Side-chain swaps in an antibody Fv against a fungal 2-oxoglutarate dehydrogenase E1 protein

The target was a 2-oxoglutarate dehydrogenase E1 component/KDG C-terminal domain-containing protein from Mucoromycota, possibly a single domain of it.

Target sequence: MGPGTSFQPVLGDSTIEDTSQVEKVVFVSGKFYYDLVKEREQRGMKDRMALVRIEELSPFPKNELKKEIEKYQQASEFVWCQEEPQNAGAYAFMSPRLNQLIPEGKVSFLVK

Starting Fv: VH: QVQLQESGPGLVKPSETLSLTCTVSGFSISNNVWHWVRQAPGKGLEWLGVIRSGGRTTYNTPFTSRLTISVDTSKNQFSLKLSSVTAADTAVYYCARSESYYFAHWGQGTLVTVSS VL: EIVLTQSPDFQSVTPKEKVTITCRASQSIAWLLHWYQQKPDQSPKLLIKHADELESGIPSRFSGSGSGTDFTLTINSLEAEDAATYYCQQYINGLATFGQGTKLEIK

This is the structural model for those sequences.
């Protein structure tokens, strides 16, 4: 209805003040995000790791993800991170789509 | 209006240190990402390195042992020092500001000749 | 590490013709490729960012396309002022590189 109520399928990391210092970008959905925030702080990676939340996987938010990737072109690694094992969760959906978006050799997947 | 202006000696002797300064107006030096790029006469553009907010630098691989980029916030300037120069370092040197990993703002360039 | 190879190195062109310049990356850089124009004795000028986004103030006769490893800069109706050297650039992995340049001269 109103312009101030739009849904955003991808939420960037507002805690990153200088994107040019980020080495790793982690895409995550759901409450697992909060575990990763704590892990980042424990490892002292606050300025070097961006946590990008994906709120809706389908339809695939290609344009929103492209804008996030453009912020972090110097990053050496882009990671899809999920709590589920590889044969569960969104891995099968995300893997081929992220591999098409991300520069060659920079995508990895962290599953449990 | 953003302006970048290179300054420094136009002639440097072999084995000495090339030293340049870029004076910035229209932007704060502290909140931006600053680069040095050079171009040998008749040749293409060569990226030398970057200094980011907080002072972190990255240098292009051939220059990691010879290049220093630094910032002077009180003068709104950033600088280049390239040690042990040879004739191969003769070039026009540009300072530049990046925005989303492309270079939207450039200085006008200054020629530095390495010669006895 | 990422090499950008432009083609051709040099081209003599006629006004009002369509001109195409290519840039090929040694590995996929997605759409993260930018184009510059440099006229004699001038600083480079940004033309196109992120493969196909025209920079503000650049004439609409310039356009870019491509993704992955193959990119194209097109000038749809060449004007005499477009005589210049053109460079592609990328910044993946924190190391910026430029193509070797393509020089256009007006016939």
């Amino acid at each position: 209805m109103g312009p101030g109520t739009s849904f955003q399928p991808v939420l960037g990391d507002s805690t990153i003040e200088d994107t040019s210092q980020v080495e790793k970008v982690v895409f995550v959905s759901g409450k697992f995000y909060y575990d990763l925030v704590k892990e980042r702080e424990q490892r002292g990676m606050k300025d070097r790791m961006a946590l990008v939340r994906i709120e809706e996987l389908s339809p695939f938010p290609k344009n929103e993800l492209k804008k996030e990737i453009e912020k972090y072109q110097q990053a050496s690694e882009f990671v899809w991170c999920q709590e589920e094992p590889q044969n569960a969760g969104a891995y099968a959906f995300m893997s081929p789509r992220l591999n098409q978006l991300i520069p060659e050799g920079k995508v990895s997947f962290l599953v449990k | 209006q953003v302006q970048l202006q290179e300054s420094g000696p136009g002639l440097v002797k072999p084995s000495e240190t090339l030293s340049l300064t870029c004076t910035v107006s229209g932007f704060s030096i502290s909140n931006n990402v600053w680069h040095w790029v050079r171009q040998a006469p008749g040749k293409g553009l060569e990226w030398l390195g970057v200094i980011r907010s907080g002072g972190r630098t990255t240098y292009n691989t051939p220059f990691t042992s010879r290049l220093t980029i630094s910032v002077d916030t009180s003068k709104n300037q950033f600088s280049l020092k390239l040690s042990s120069v040879t004739a191969a370092d003769t070039a026009v040197y540009y300072c530049a500001r990046s925005e989303s990993y492309y270079f939207a703002h450039w200085g006008q360039g200054t020629l530095v000749t390495v010669s006895s | 590490e990422i090499v950008l190879t432009q083609s051709p190195d040099f081209q003599s062109v006629t006004p009002k013709e369509k001109v195409t310049i290519t840039c090929r990356a040694s590995q996929s850089i997605a759409w993260l490729l930018h184009w510059y124009q440099q006229k004699p004795d001038q600083s480079p000028k940004l033309l196109i960012k992120h493969a196909d986004e025209l920079e503000s103030g650049i004439p609409s006769r310039f356009s870019g396309s491509g993704s992955g490893t193959d990119f194209t800069l097109t000038i749809n109706s060449l004007e005499a002022e477009d005589a210049a050297t053109y460079y592609c650039q990328q910044y993946i992995n924190g190391l910026a590189t430029f193509g070797q340049g393509t020089k256009l001269e007006i016939k």

The site was largely polar, spanning helical residues such as Q21, K66, I69 and E70 and loop residues such as Q73, Q74 and P103. Binder positions are marked HC (heavy chain) or LC (light chain) and numbered sequentially along each chain; residues without a chain belong to the target. All structures and changes in binding were computed, not measured. Each round began from the template, the best design up to that point.

1. The swaps were S to L at LC position 28 and W to P at LC position 31. LC S28 had made a backbone hydrogen bond to E104, while LC W31 had rested against K66, I69, E70 and L101 and hydrogen-bonded to E70. Carrying both, the binder was predicted to attach far less firmly, and the template stood. No reliable pose emerged. Proline may have removed a broad contact and distorted CDR-L1, but the two effects were not separated.

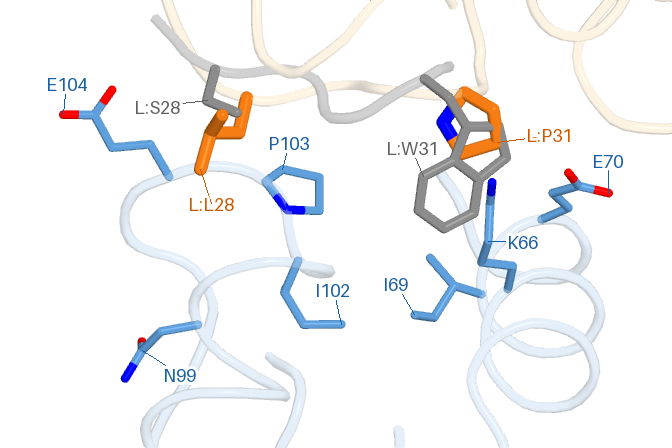
W to P at LC 31 and S to L at LC 28, overlaid on the earlier pose near K66, E70 and E104, with old side chains gray, new ones orange and target residues blue. Here and below, any dashes link polar atoms that lie close in one sampled model; only those that persist from model to model count as bonds in the text.

2. The swap was S to T at HC position 53, whose backbone had hydrogen-bonded to Q21. The computed verdict was neutral for binding, and serine stayed. Threonine hydrogen-bonded to both D18 and Q21 and leaned on D18. The added contacts brought no clear gain, suggesting that either small hydroxyl residue served.

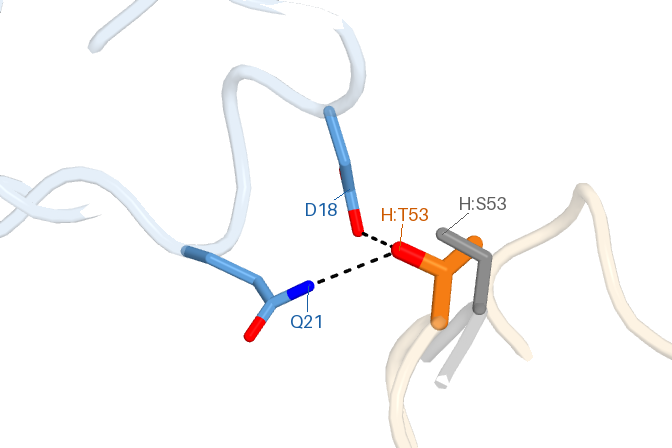
S to T at HC 53, with target D18 and Q21.

3. The swap was V to L at HC position 33, which had only grazed D18 and S20. Here leucine kept predicted binding about steady and was not adopted. It just brushed S20. CDR-L3 gained backbone hydrogen bonds to Q74 and K106 while the HC lost packing on S20 and Q21, perhaps an even trade.

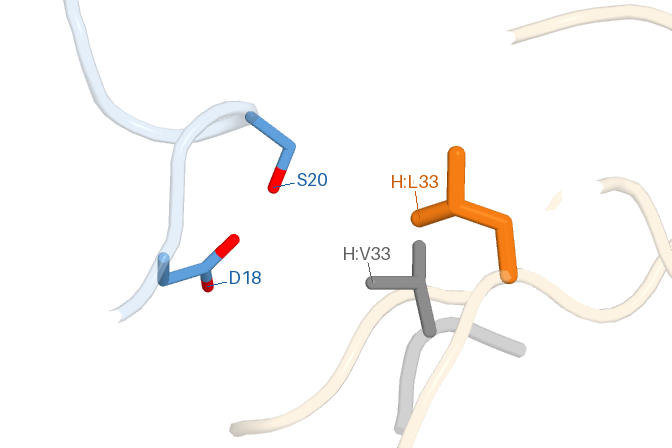
V to L at HC 33, with target D18 and S20.

4. The swap was Y to L at HC position 101, in CDR-H3. The tyrosine had lain across S20 and the stretch from E70 to Q74, hydrogen-bonding to Q74 and the backbones of T19 and K71. With leucine, the binder was expected to hold far less firmly, so tyrosine stayed. The complex could not be placed reliably. Leucine probably could replace neither the ring's surface nor its hydroxyl.

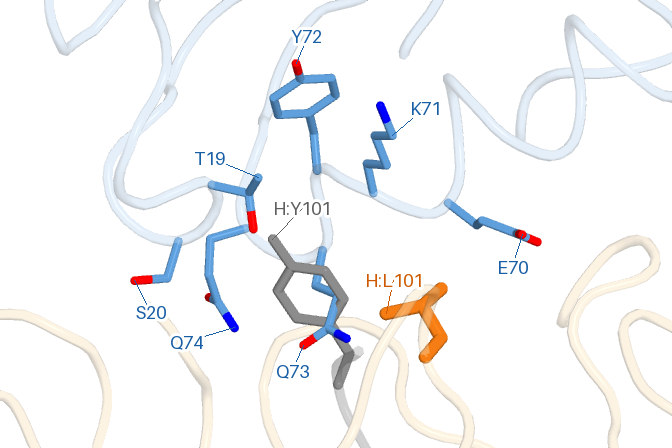
Y to L at HC 101, with target T19, S20 and E70 through Q74.

5. This round paired R to T at HC position 56 with G to Q at LC position 94. The arginine had formed a salt bridge with E23 and a hydrogen bond to the Q21 backbone; the glycine had scarcely reached Q74. The predicted verdict was strongly destabilizing for binding, and both were dropped. No trustworthy pose was found. Losing the salt bridge was a plausible cause, though neither swap was tried alone.

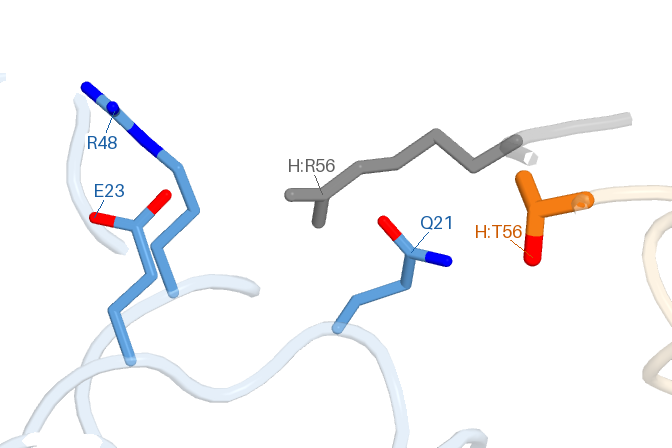
R to T at HC 56, with target Q21, E23 and R48.

6. The swaps were V to F at HC position 33 and G to R at LC position 94. The valine had skimmed D18 and S20, and the glycine Q74. Here the pair raised predicted binding and entered the template. Phenylalanine settled against S20, Q73 and Q74, and arginine against Q74. HC R52 shifted its packing from S20 and Q21 to Q74, and HC S98 replaced HC S100 in hydrogen-bonding to Q73. Fuller coverage of that glutamine loop probably helped, but neither swap could be credited alone.

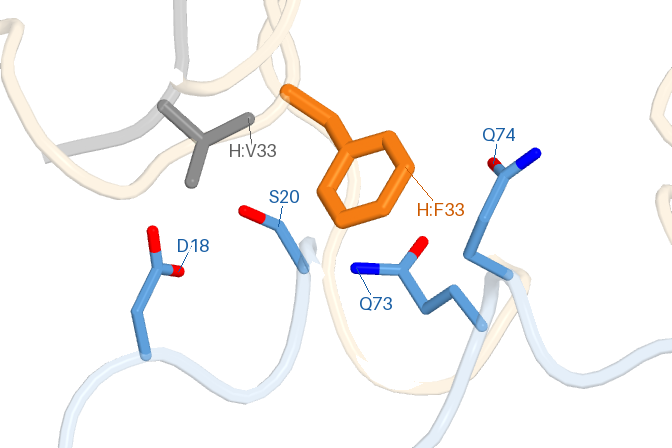
V to F at HC 33, with target S20, Q73 and Q74.

7. The swap was W to L at LC position 31, where the indole had covered K66, I69, E70 and L101. Carrying leucine, the binder was predicted to attach much more weakly, and the template stood. Its pose was uncertain. Hydrophobicity alone seemed insufficient, perhaps because a flat ring spreads over this helix better than a branched chain.

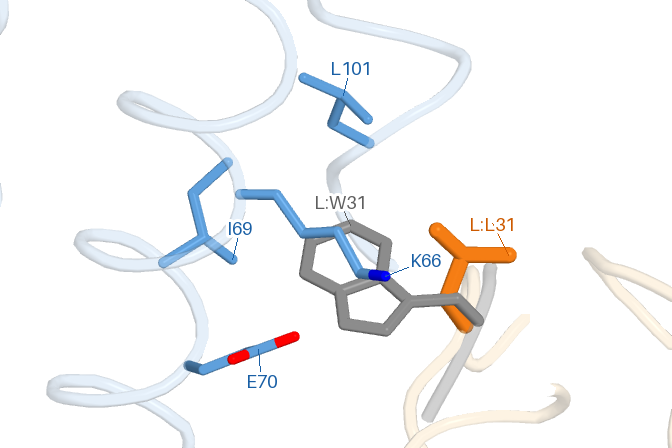
W to L at LC 31, with target K66, I69, E70 and L101.

8. This round combined Y to K at HC position 101 with I to L at LC position 29. The tyrosine had contacted E70, Y72 and Q73, while the isoleucine had grazed P103. The computed verdict was a large loss of binding, and neither was kept. There was no dependable pose to inspect. Given round 4, removal of the tyrosine was the likelier cause.

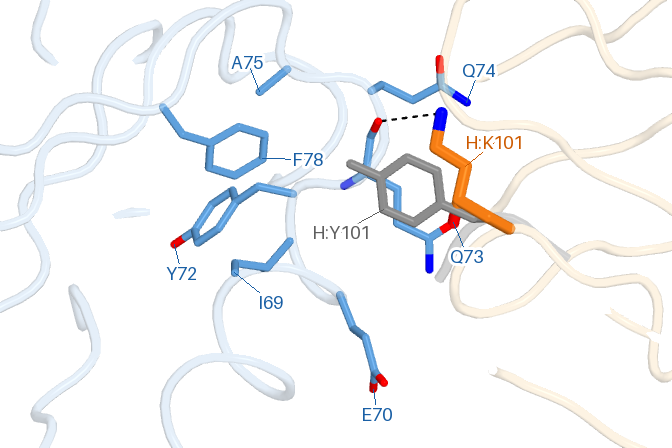
Y to K at HC 101, with target E70, Y72 and Q73.

9. The swap was S to I at HC position 53, which in this template had hydrogen-bonded to D18 and Q21. Here isoleucine lowered predicted binding and was discarded. It rested on Q21 without those bonds. Salt bridges appeared from HC R56 to E23 and LC E53 to K67, but apparently did not compensate. Since threonine had been tolerated, the hydroxyl seemed to matter.

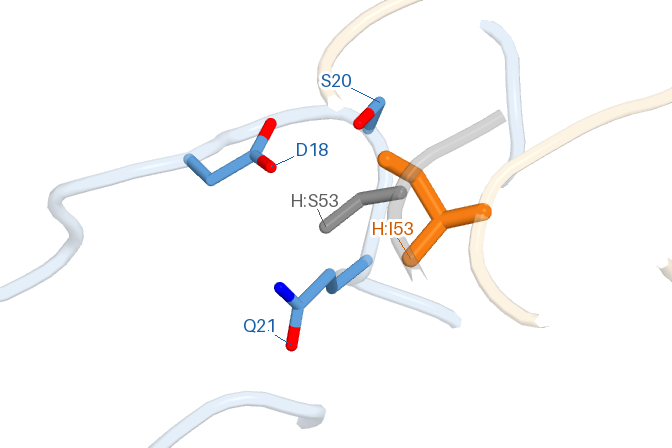
S to I at HC 53, with target D18, S20 and Q21.

10. The swap was W to F at LC position 31. Tryptophan had touched K66, I69, E70 and L101, with a hydrogen bond to E70. Carrying phenylalanine, the binder was expected to attach more firmly, and it became the template. The ring retained K66, I69 and E70 but gave up L101 and the hydrogen bond. LC A30 now reached L101 and I102, and LC L32 reached P103. The smaller aromatic may have let CDR-L1 sit closer while keeping the flat face that leucine lacked.

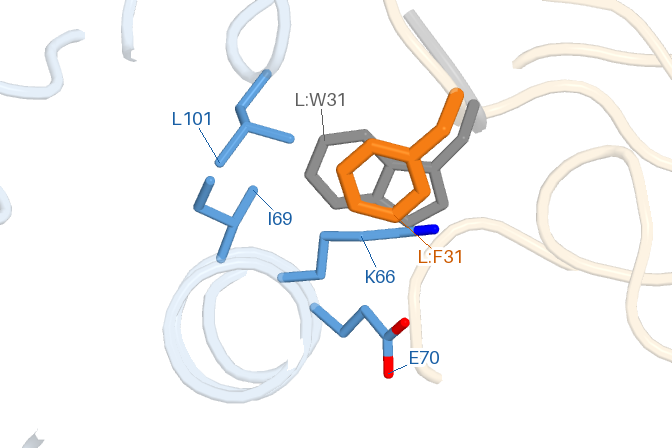
W to F at LC 31, with target K66, I69, E70 and L101.

11. The swaps were I to Y at LC position 29 and F to W at LC position 31. The isoleucine had brushed P103, and the phenylalanine had lain on K66, I69 and E70. The predicted verdict was strongly destabilizing for binding, and the template stood. No reliable pose resulted. Earlier templates had accommodated the tryptophan, so suspicion fell on the bulky tyrosine, which may have deformed the loop.

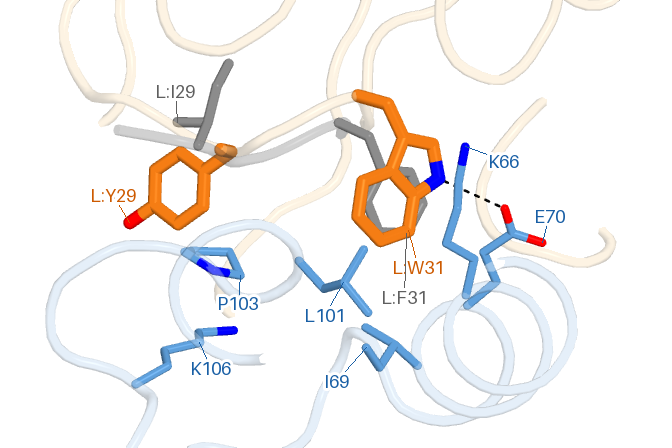
I to Y at LC 29 and F to W at LC 31, with target K66, E70 and P103.

12. The swap was F to E at LC position 31, replacing the ring that had met K66, I69 and E70. Here glutamate sharply lowered predicted binding and was rejected. The pose was unresolved. Despite nearby K66, a carboxylate was probably ill suited to nonpolar I69 and acidic E70.

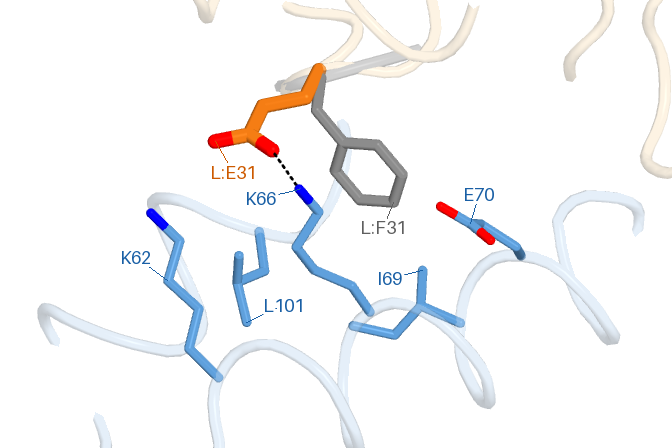
F to E at LC 31, with target K66, I69 and E70.

13. This round joined S to L at HC position 98 with Y to M at HC position 101. The serine had hydrogen-bonded to Q73; the tyrosine had contacted E70 and hydrogen-bonded with Y72 and Q73. With both swaps, the binder was predicted to hold far less firmly, and neither was retained. Each new residue merely lay against Q73. The lost hydrogen bonds and ring likely outweighed new LC contacts with E104 and Q74, though each swap's share was unknown.

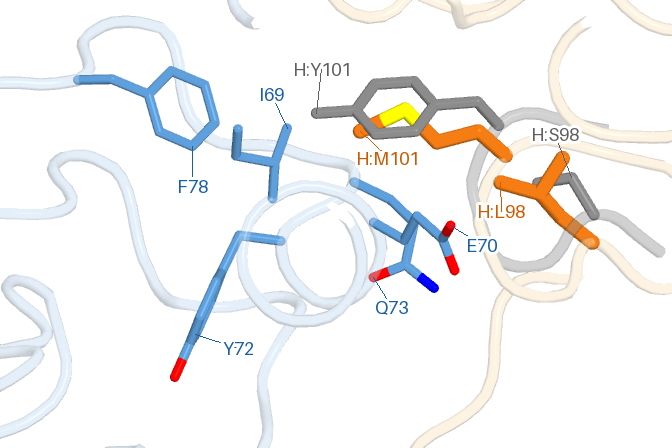
S to L at HC 98 and Y to M at HC 101, with target E70, Y72 and Q73.

14. The swap was S to E at HC position 100, which had lightly touched E70 and Q73. The computed verdict was destabilizing for binding, so serine stayed. Glutamate made a backbone hydrogen bond to Q73 but put its charge near E70. Repulsion was the likely cost, along with lost packing of HC F33 and HC R52 on the glutamine loop.

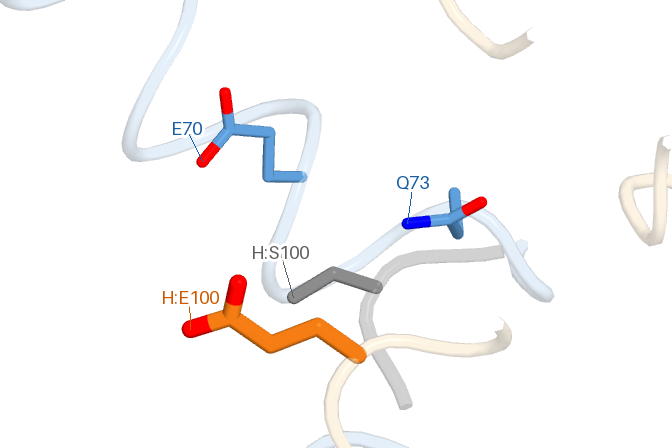
S to E at HC 100, with target E70 and Q73.

15. The swap was F to V at HC position 33, where the ring had met S20, Q73 and Q74. Here the return to valine raised predicted binding and was kept. Valine still reached Q73 and Q74. HC R52 gained a salt bridge with E23, HC S53 a backbone hydrogen bond to Q21, and LC Y91 contact with Q73. The smaller residue may have let its neighbours settle. This hinted that LC R94 had driven the gain in round 6, although it was never tested alone.

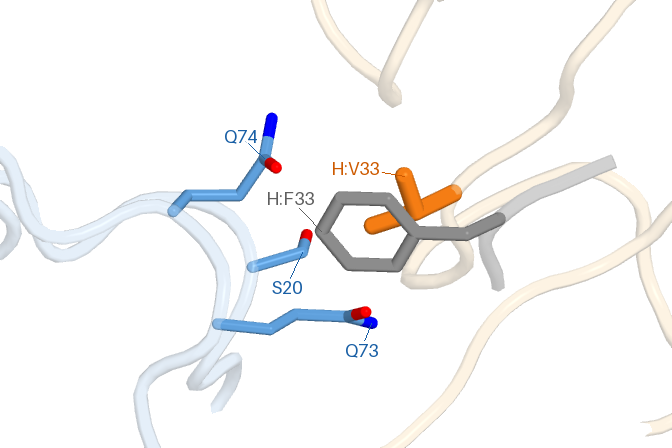
F to V at HC 33, with target S20, Q73 and Q74.

The best design came from round 15: VH: QVQLQESGPGLVKPSETLSLTCTVSGFSISNNVWHWVRQAPGKGLEWLGVIRSGGRTTYNTPFTSRLTISVDTSKNQFSLKLSSVTAADTAVYYCARSESYYFAHWGQGTLVTVSS VL: EIVLTQSPDFQSVTPKEKVTITCRASQSIAFLLHWYQQKPDQSPKLLIKHADELESGIPSRFSGSGSGTDFTLTINSLEAEDAATYYCQQYINRLATFGQGTKLEIK

It differed from the start only by W to F at LC position 31 and G to R at LC position 94. Its interface was modelled with confidence, and its predicted binding was far better than the starting design's.

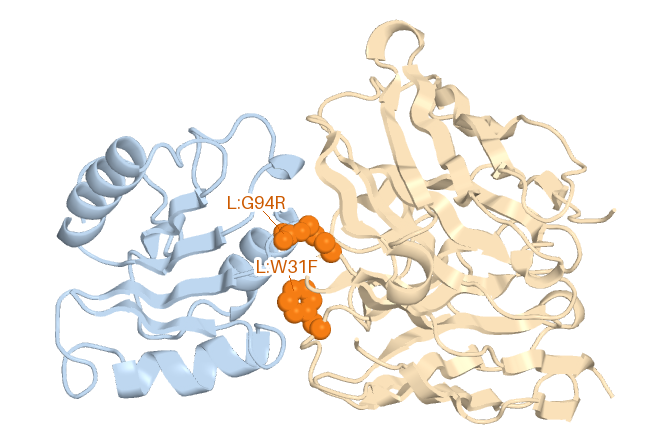
The whole final complex, with the target pale blue, the binder pale orange and the changed side chains, LC F31 and LC R94, as orange spheres.

For this target, the predictions favored aromatic residues on both chains: phenylalanine at LC 31 against the helix bearing K66, I69 and E70, and tyrosine at HC 101 along E70, Y72 and Q73. Around them they favored a small hydroxyl residue at HC 53 for D18 and Q21, and compact valine at HC 33 together with arginine at LC 94 around Q74. Serine at HC 98 and arginines at HC 52 and 56 supplied polar partners for Q73 and E23, though none was varied alone. The predictions disfavored nonaromatic residues at LC 31 or HC 101, added negative charge near E70, a hydrophobic residue at HC 53 and, less certainly, extra bulk at LC 29.